Side-chain swaps in a nanobody against YlbF

The target was the cell fate regulator YlbF (YheA/YmcA/DUF963 family) from Carboxydocella.

Target sequence: MSKVIEKARELAFALSECPELKEVREAEIAMNKDPEALEIIAEFQEKQQEFQEAFFAGRELTPEQELVRAAIESKMENNPSIRRYLEAQHQLEKLLQTVNTVIGQALSGDSACGSGGCASCGSTCG

Starting nanobody, numbered sequentially along the chain: QVQLVESGGRLVQTGGSLRLSCAASGDTLRILNVGWFRQAPGKEREFVAAISWSGGDTYYADSVAGRFTISRDNAKNTVALQMNSLKPEDTAIYYCAAQREILGMPLRNYWGQGTQVTVSS

Backbone model:
């Protein structure tokens, strides 16, 4: 097993135990116990297909649709359990971006990872 | 807030190729899809191609399938549209658009200013 893979497994374990991920999980549980939050999410779920269809049609939302979109956004911003969940997700995403930045800095300064030259290190997804 | 800047539009000959680029900046962590749309003179804006931000899934309009390829460069936060076998009917202003998600669902879209592509006979 390469040293790189060994360290990647150690990173994965640290991520699985990190407080950011714990908070996402706890915030999700709390949000799922909040009837008001569930109602807001259900309203959003009913309308999201409409927003998706407008995007793929290349259309702006109508003024009526925009009012509904803005109202849903406002309700989510004003619900404490939804806000907690969104903030938790944001903090986890920031952590992951920091990890990616650290990895990217190592690659930009030296030889390619693995065997010399990442000839096909093209975009795998992601 | 997401800001989108297109580049690469120009005049090309029928049968030629062109690569458009869209640079995304701002809060790019919550993007669900990025896509290309076009508006020809006297027509409504129409979908061309899209790519999912996280999964790399691609979607194409029937009119461009097999000729255009959308791709993402994760390191540069850019999305590119490689346009091959260009035809005069591909002449349009090409817009980049990003679909922002909340709770895994689309909520808000952002649009660039557009870049002109002209395909001469």
């Amino acid at each position: 097993m390469s040293k790189v893979i060994e360290k990647a497994r150690e990173l994965a374990f640290a991520l699985s135990e990190c407080p950011e991920l714990k908070e996402v999980r706890e915030a999700e549980i709390a949000m799922n116990k909040d009837p008001e939050a569930l109602e807001i999410i259900a309203e959003f779920q009913e309308k999201q297909q409409e927003f998706q269809e407008a995007f793929f049609a290349g259309r702006e939302l109508t003024p009526e649709q925009e009012l509904v979109r803005a109202a849903i956004e406002s309700k989510m911003e004003n619900n404490p359990s939804i806000r907690r969940y969104l903030e938790a997700q944001h903090q986890l995403e920031k952590l992951l971006q920091t990890v990616n930045t650290v990895i990217g800095q190592a690659l930009s300064g030296d030889s390619a990872c693995g065997s010399g030259g990442c000839a096909s290190c093209g975009s795998t997804c992601g | 807030q997401v800001q989108l800047v297109e580049s690469g539009g120009r005049l090309v000959q029928t049968g030629g190729s062109l690569r458009l680029s869209c640079a995304a900046s701002g809060d790019t962590l919550r993007i669900l899809n990025v896509g290309w749309f076009r508006q020809a003179p006297g027509k409504e804006r129409e979908f061309v191609a899209a790519i999912s931000w996280s999964g790399g899934d691609t979607y194409y309009a029937d009119s461009v399938a097999g000729r255009f390829t959308i791709s993402r460069d994760n390191a540069k936060n850019t999305v590119a549209l490689q346009m091959n076998s260009l035809k005069p009917e591909d002449t349009a202003i090409y817009y980049c658009a990003a679909q922002r998600e909340i709770l895994g669902m689309p909520l808000r879209n952002y649009w660039g200013q557009g870049t002109q592509v002209t395909v001469s006979s």

All structures and shifts in binding were computed predictions, and none was checked by experiment.

Candidate 1. The swap I102L altered a CDR3 isoleucine that lay against target F44, M76 and L86. It ranked far worse than the starting design, which remained the baseline. No reliable binding pose emerged. Leucine matches isoleucine in size and is similarly hydrophobic, so the shifted branch point was the likely problem.

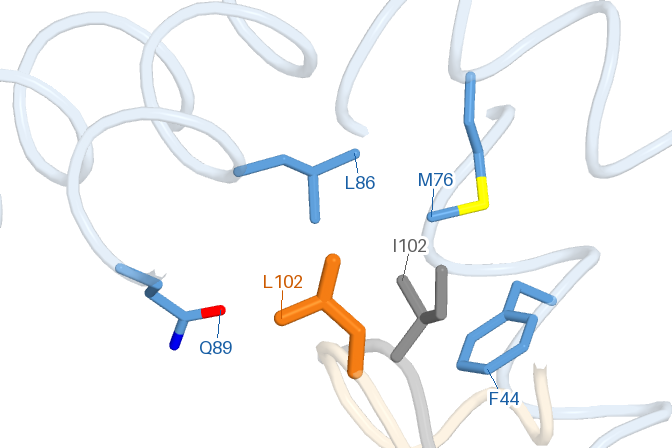
I102L, with the old side chain in gray, the new one in orange and target F44, M76, L86 and Q89 in blue. Dashes in these pictures mark polar contacts in a single prediction; the description keeps to bonds found in a majority of the models.

Candidate 2. M105L/L107F changed two CDR3 residues: M105 touched target F44, Q45 and Q48, and L107 touched target F44, R69 and E73. The pair ranked far worse and could not be placed with confidence. Branching at 105 or added bulk at 107 may have disturbed the fit around target F44.

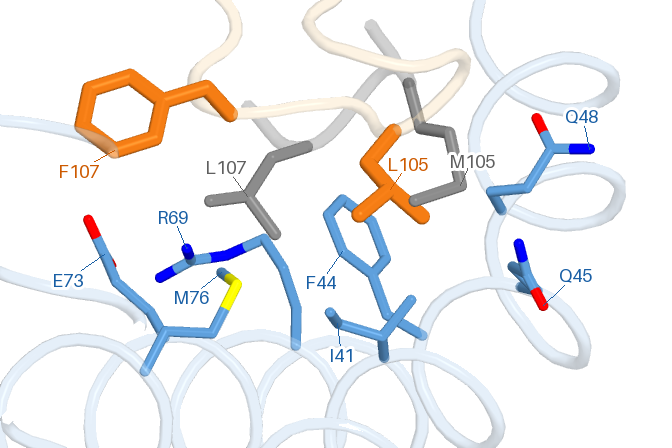
M105L/L107F laid onto the baseline pose, near target F44, Q45, Q48, R69 and E73.

Candidate 3. P106F put an aromatic ring in place of the CDR3 proline resting on target Q48 and Q52. The ranking was far worse, and the pose was uncertain. Phenylalanine was perhaps too large and nonpolar for a spot beside these glutamines.

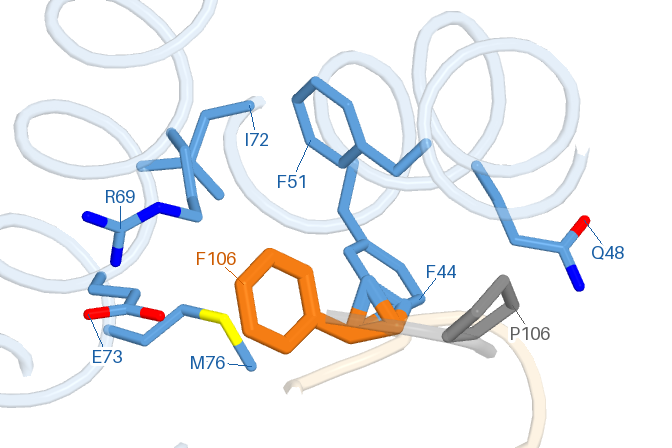
P106F among target F44, Q48, F51 and R69.

Candidate 4. N33W enlarged a CDR1 asparagine that only grazed target F55 and F56. It ranked better and became the baseline. The tryptophan packed against both phenylalanines, probably covering hydrophobic surface that the small polar amide had left exposed.

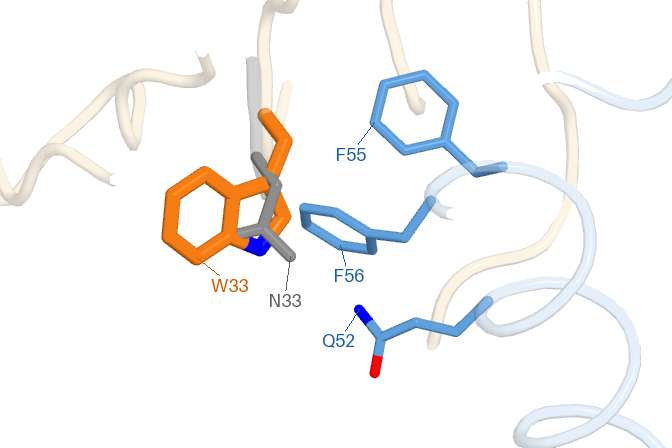
N33W beside target Q52, F55 and F56.

Candidate 5. I102V trimmed one carbon from the isoleucine contacting target F44, M76 and L86. This candidate ranked better, and the swap was carried forward. Valine kept the same partners. Like isoleucine and unlike leucine, it branches at the beta carbon, which suggested that this hydrophobic patch suited a compact side chain of that shape.

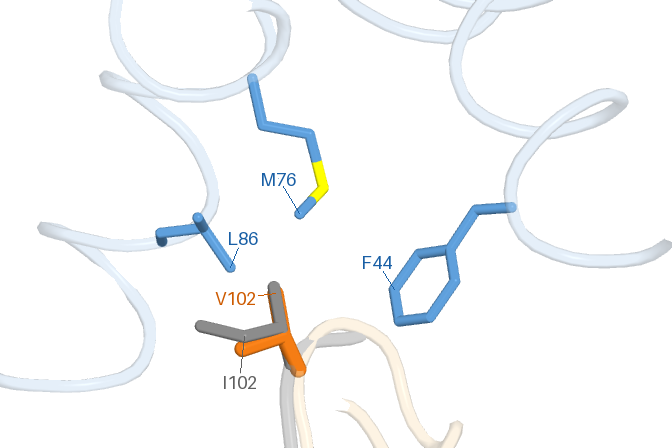
I102V with target F44, M76 and L86.

Candidate 6. N109K placed a lysine where a CDR3 asparagine leaned on target F55. It ranked far worse, giving no dependable pose. A long, charged side chain may have fitted poorly in the space beside that aromatic ring.

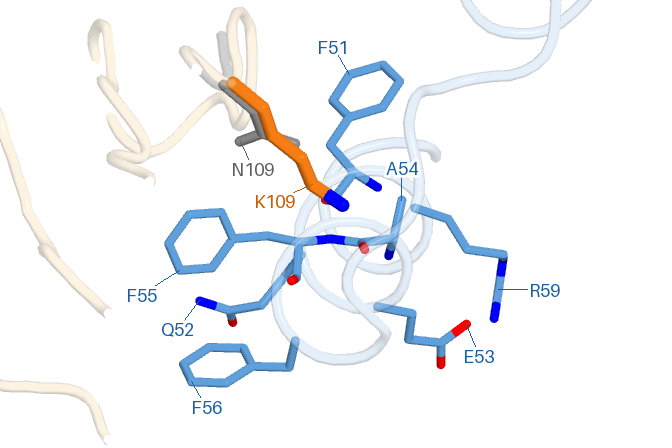
N109K overlaid on the baseline pose, near target F51, Q52, F55 and R59.

Candidate 7. S54R/P106N replaced a CDR2 serine with no lasting target contact and the proline lying on target Q48 and Q52. The pair ranked better, and both swaps joined the baseline. Binder N106 made a backbone hydrogen bond to target Q48 and a hydrogen bond to Q52, while binder R54 found no consistent partner. Binder R30, W33 and L107 lost their packing on target E93, F55 and R69, respectively. An amide beside glutamines made chemical sense, but neither swap could be credited alone.

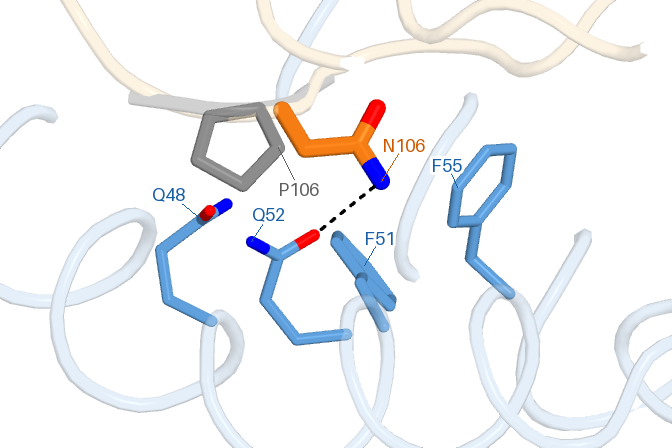
P106N next to target Q48, F51, Q52 and F55.

Candidate 8. N106P restored proline in place of the asparagine hydrogen-bonded to target Q48 and Q52, leaving binder R54 in place. The ranking was about the same, so the baseline kept N106. Proline packed on both glutamines, binder W33 regained target F55, and binder L107 and R108 packed on target R69. Binder Q99 lost its hydrogen bond to target Q52, and binder L107 left target M76. These exchanges apparently balanced out. S54R may therefore have contributed to the previous gain, though no contact explained how.

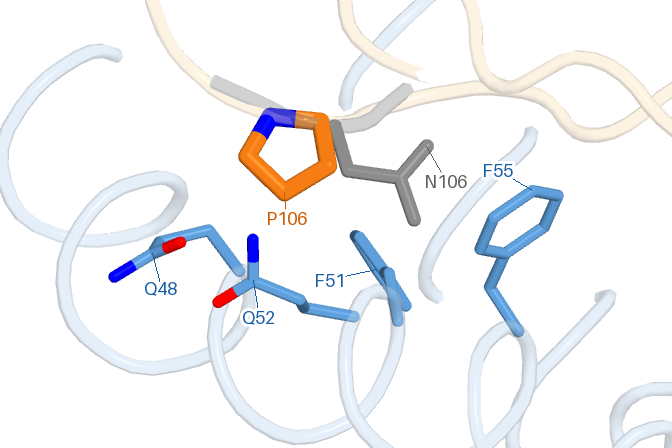
N106P with target Q48, F51, Q52 and F55.

Candidate 9. L107F enlarged the leucine that now sat against target F44, E73 and M76. It ranked worse. Phenylalanine touched the same residues, so the contacts did not explain the drop; a rigid, flat ring may have fitted less comfortably than leucine.

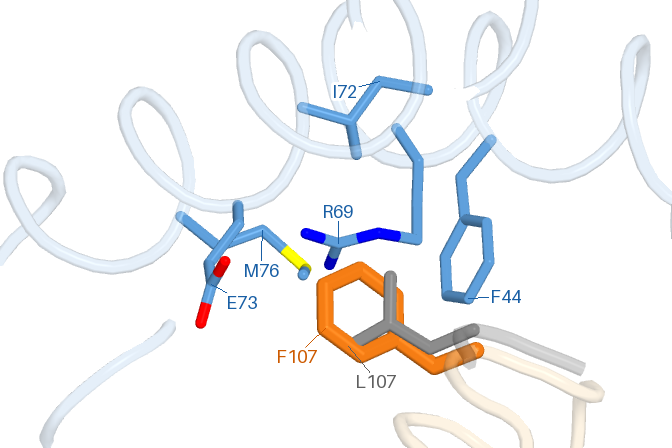
L107F among target F44, R69, E73 and M76.

Candidate 10. M105L replaced the methionine lying along target F44, Q45 and Q48. The result ranked far worse, with no trustworthy pose. This stretch of target helix probably favored methionine's longer, flexible, unbranched chain. The swap could by itself have accounted for the large drop in candidate 2.

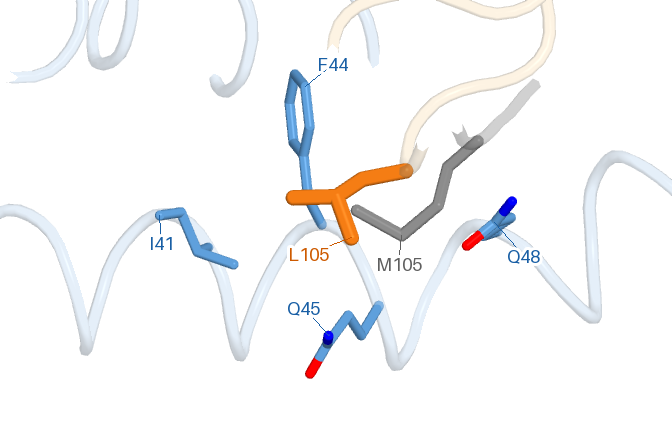
M105L beside target I41, F44, Q45 and Q48.

Candidate 11. L107Y/N109L changed the leucine on target F44, E73 and M76 together with the asparagine on target F55. Together they ranked far worse, and the binding arrangement was unresolved. Tyrosine may have shared phenylalanine's difficulty at 107, but its effect could not be separated from the loss of the amide at 109.

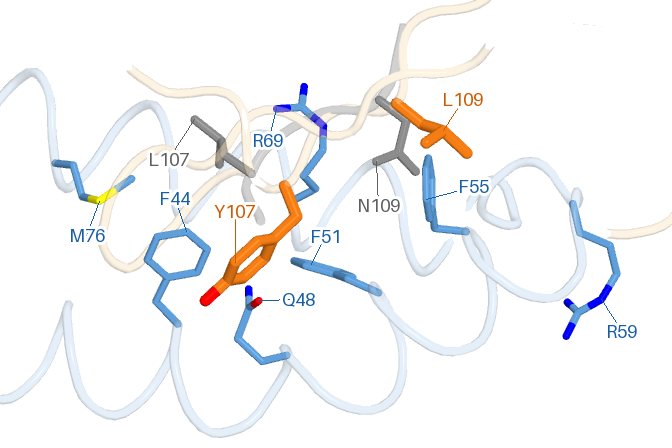
L107Y/N109L laid onto the baseline pose, near target F44, F51, F55 and M76.

Candidate 12. L107K introduced a positive charge where leucine met target F44, E73 and M76. It ranked far worse and yielded no convincing complex. Lysine could in principle pair with target E73, but putting a charge against the neighboring hydrophobic residues probably cost more than that could repay.

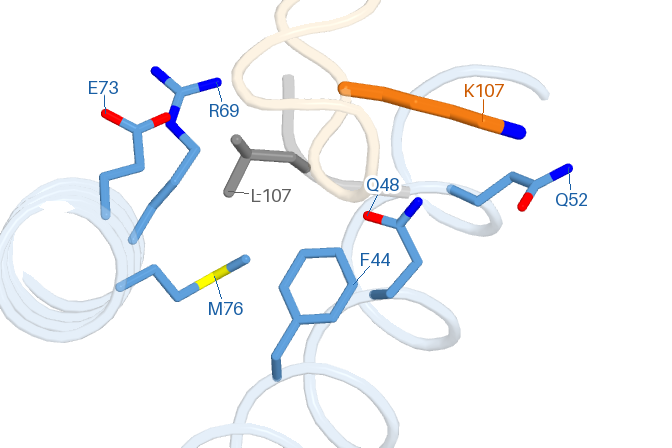
L107K with target F44, R69, E73 and M76.

Candidate 13. L103R/L107F altered two CDR3 leucines: L103 touched target M31, I41, Y85 and L86, and L107 touched target F44, E73 and M76. This combination ranked far worse, without a reliable pose. Since L107F alone had been less damaging, arginine in a largely hydrophobic pocket likely added to the loss.

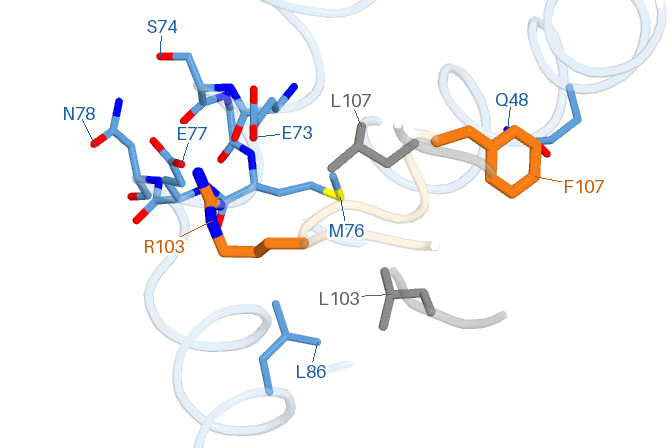
L103R/L107F overlaid on the baseline pose, near target E73, M76, E77 and L86.

Candidate 14. L103M/L107F put methionine at the leucine contacting target M31, I41, Y85 and L86, and phenylalanine at the one contacting target F44, E73 and M76. It ranked worse than the baseline. Binder M103 lost target L86 and binder F107 lost target M76, while their other partners remained. The outcome resembled that of L107F alone, so methionine may have been tolerated, with no sign of benefit.

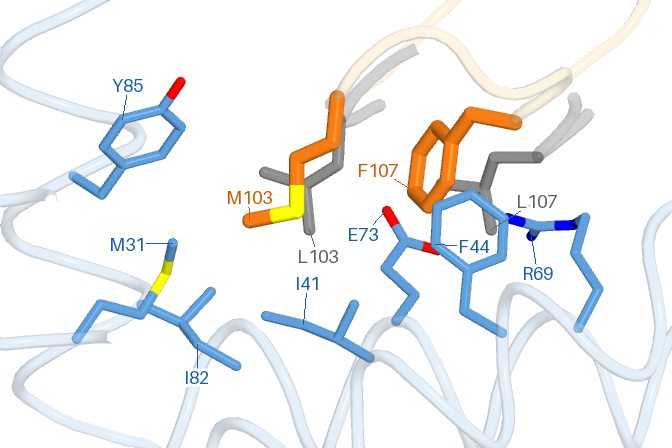
L103M/L107F among target M31, I41, F44, E73 and Y85.

Candidate 15. L107H exchanged the leucine against target F44, E73 and M76 for histidine. The candidate ranked far worse and could not be confidently positioned. A polar ring was probably a poor substitute for aliphatic packing there.

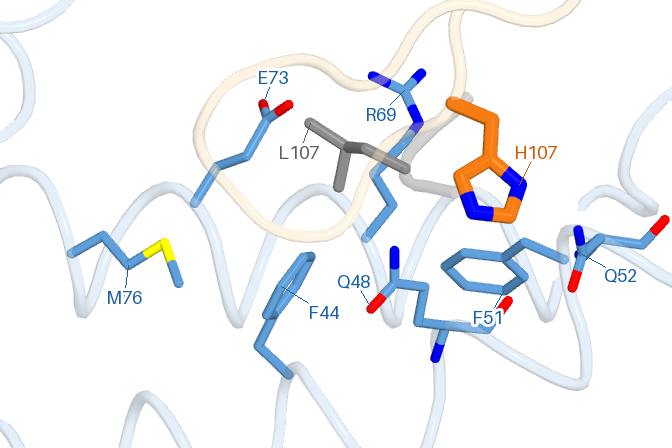
L107H beside target F44, R69, E73 and M76.

Candidate 16. Q99V replaced a CDR3 glutamine that hydrogen-bonded to target Q52 and packed against target F55. It ranked far worse, leaving the pose in doubt. Valine's side chain cannot make that bond and may also have been too short to reach the ring.

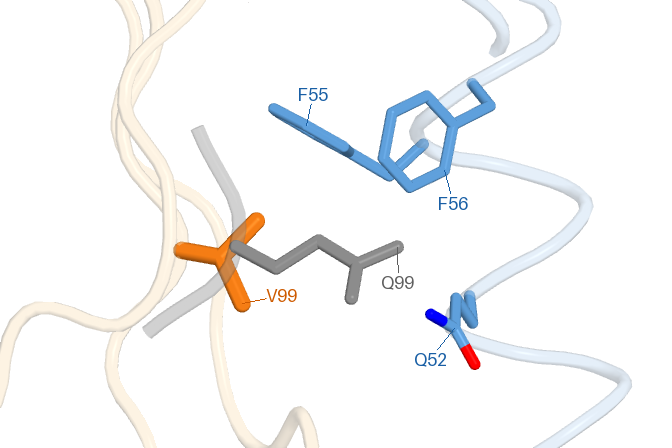
Q99V with target Q52, F55 and F56.

Candidate 17. M105L/L107K changed the methionine on target F44, Q45 and Q48 and the leucine on target F44, E73 and M76. The pair ranked far worse, and no credible pose appeared. Each swap had been damaging alone, and neither seemed to compensate for the other.

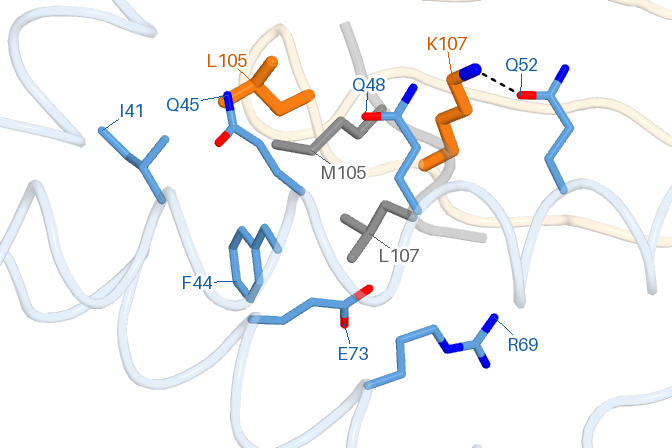
M105L/L107K near target F44, Q45, Q48 and E73.

Candidate 18. L29R/L103V replaced a CDR1 leucine on target E93 and Q97 and the CDR3 leucine on target M31, I41, Y85 and L86. The ranking was far worse, with no well-defined pose. Valine may have underfilled the pocket, although harm from the arginine could not be excluded.

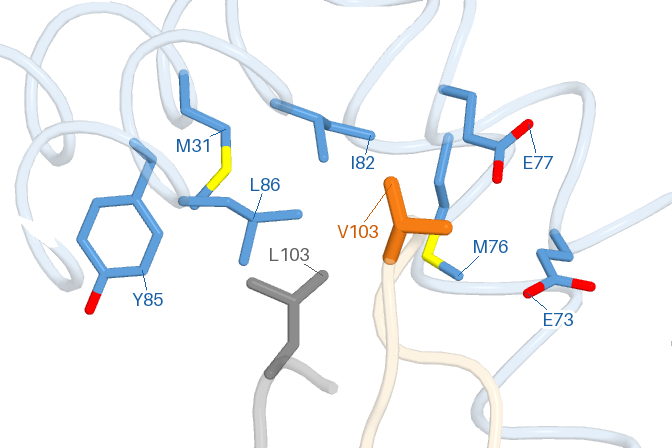
L103V laid onto the baseline pose, near target M31, I82, Y85 and L86.

The best design was candidate 7, carrying N33W/S54R/I102V/P106N. It ranked far better than the starting nanobody, and its interface was predicted with moderate confidence.

Final sequence: QVQLVESGGRLVQTGGSLRLSCAASGDTLRILWVGWFRQAPGKEREFVAAISWRGGDTYYADSVAGRFTISRDNAKNTVALQMNSLKPEDTAIYYCAAQREVLGMNLRNYWGQGTQVTVSS

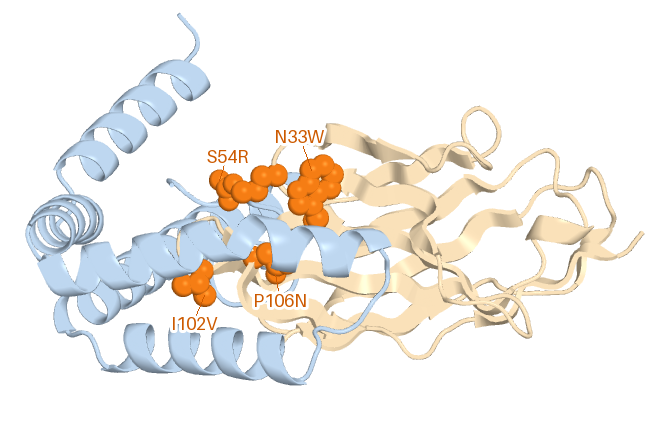
The final complex, with the target in pale blue, the binder in pale orange and the side chains that differ from the start as orange spheres.

The predictions favored a binder whose CDR3 fitted closely shaped hydrophobic side chains around target I41, F44, M76, Y85 and L86. That meant beta-branched valine at 102, leucine at 103 and 107, and methionine at 105. At target F55 and F56, they favored tryptophan at binder position 33, alongside framework F37 and F47. Binder Q99 and N109 were best left as amides, while 106 accepted asparagine or proline. Salt bridges from binder R30 and R108 to target E93 and E73 persisted but were never tested, and any benefit of binder R54 remained unexplained.

The predictions argued against leucine at 102 or 105, phenylalanine at 106, aromatic rings or lysine at 107, valine at 99, lysine at 109 and probably arginine at 103. Even conservative swaps in CDR3 could sharply weaken predicted binding, so side-chain shape appeared to matter as well as hydrophobicity.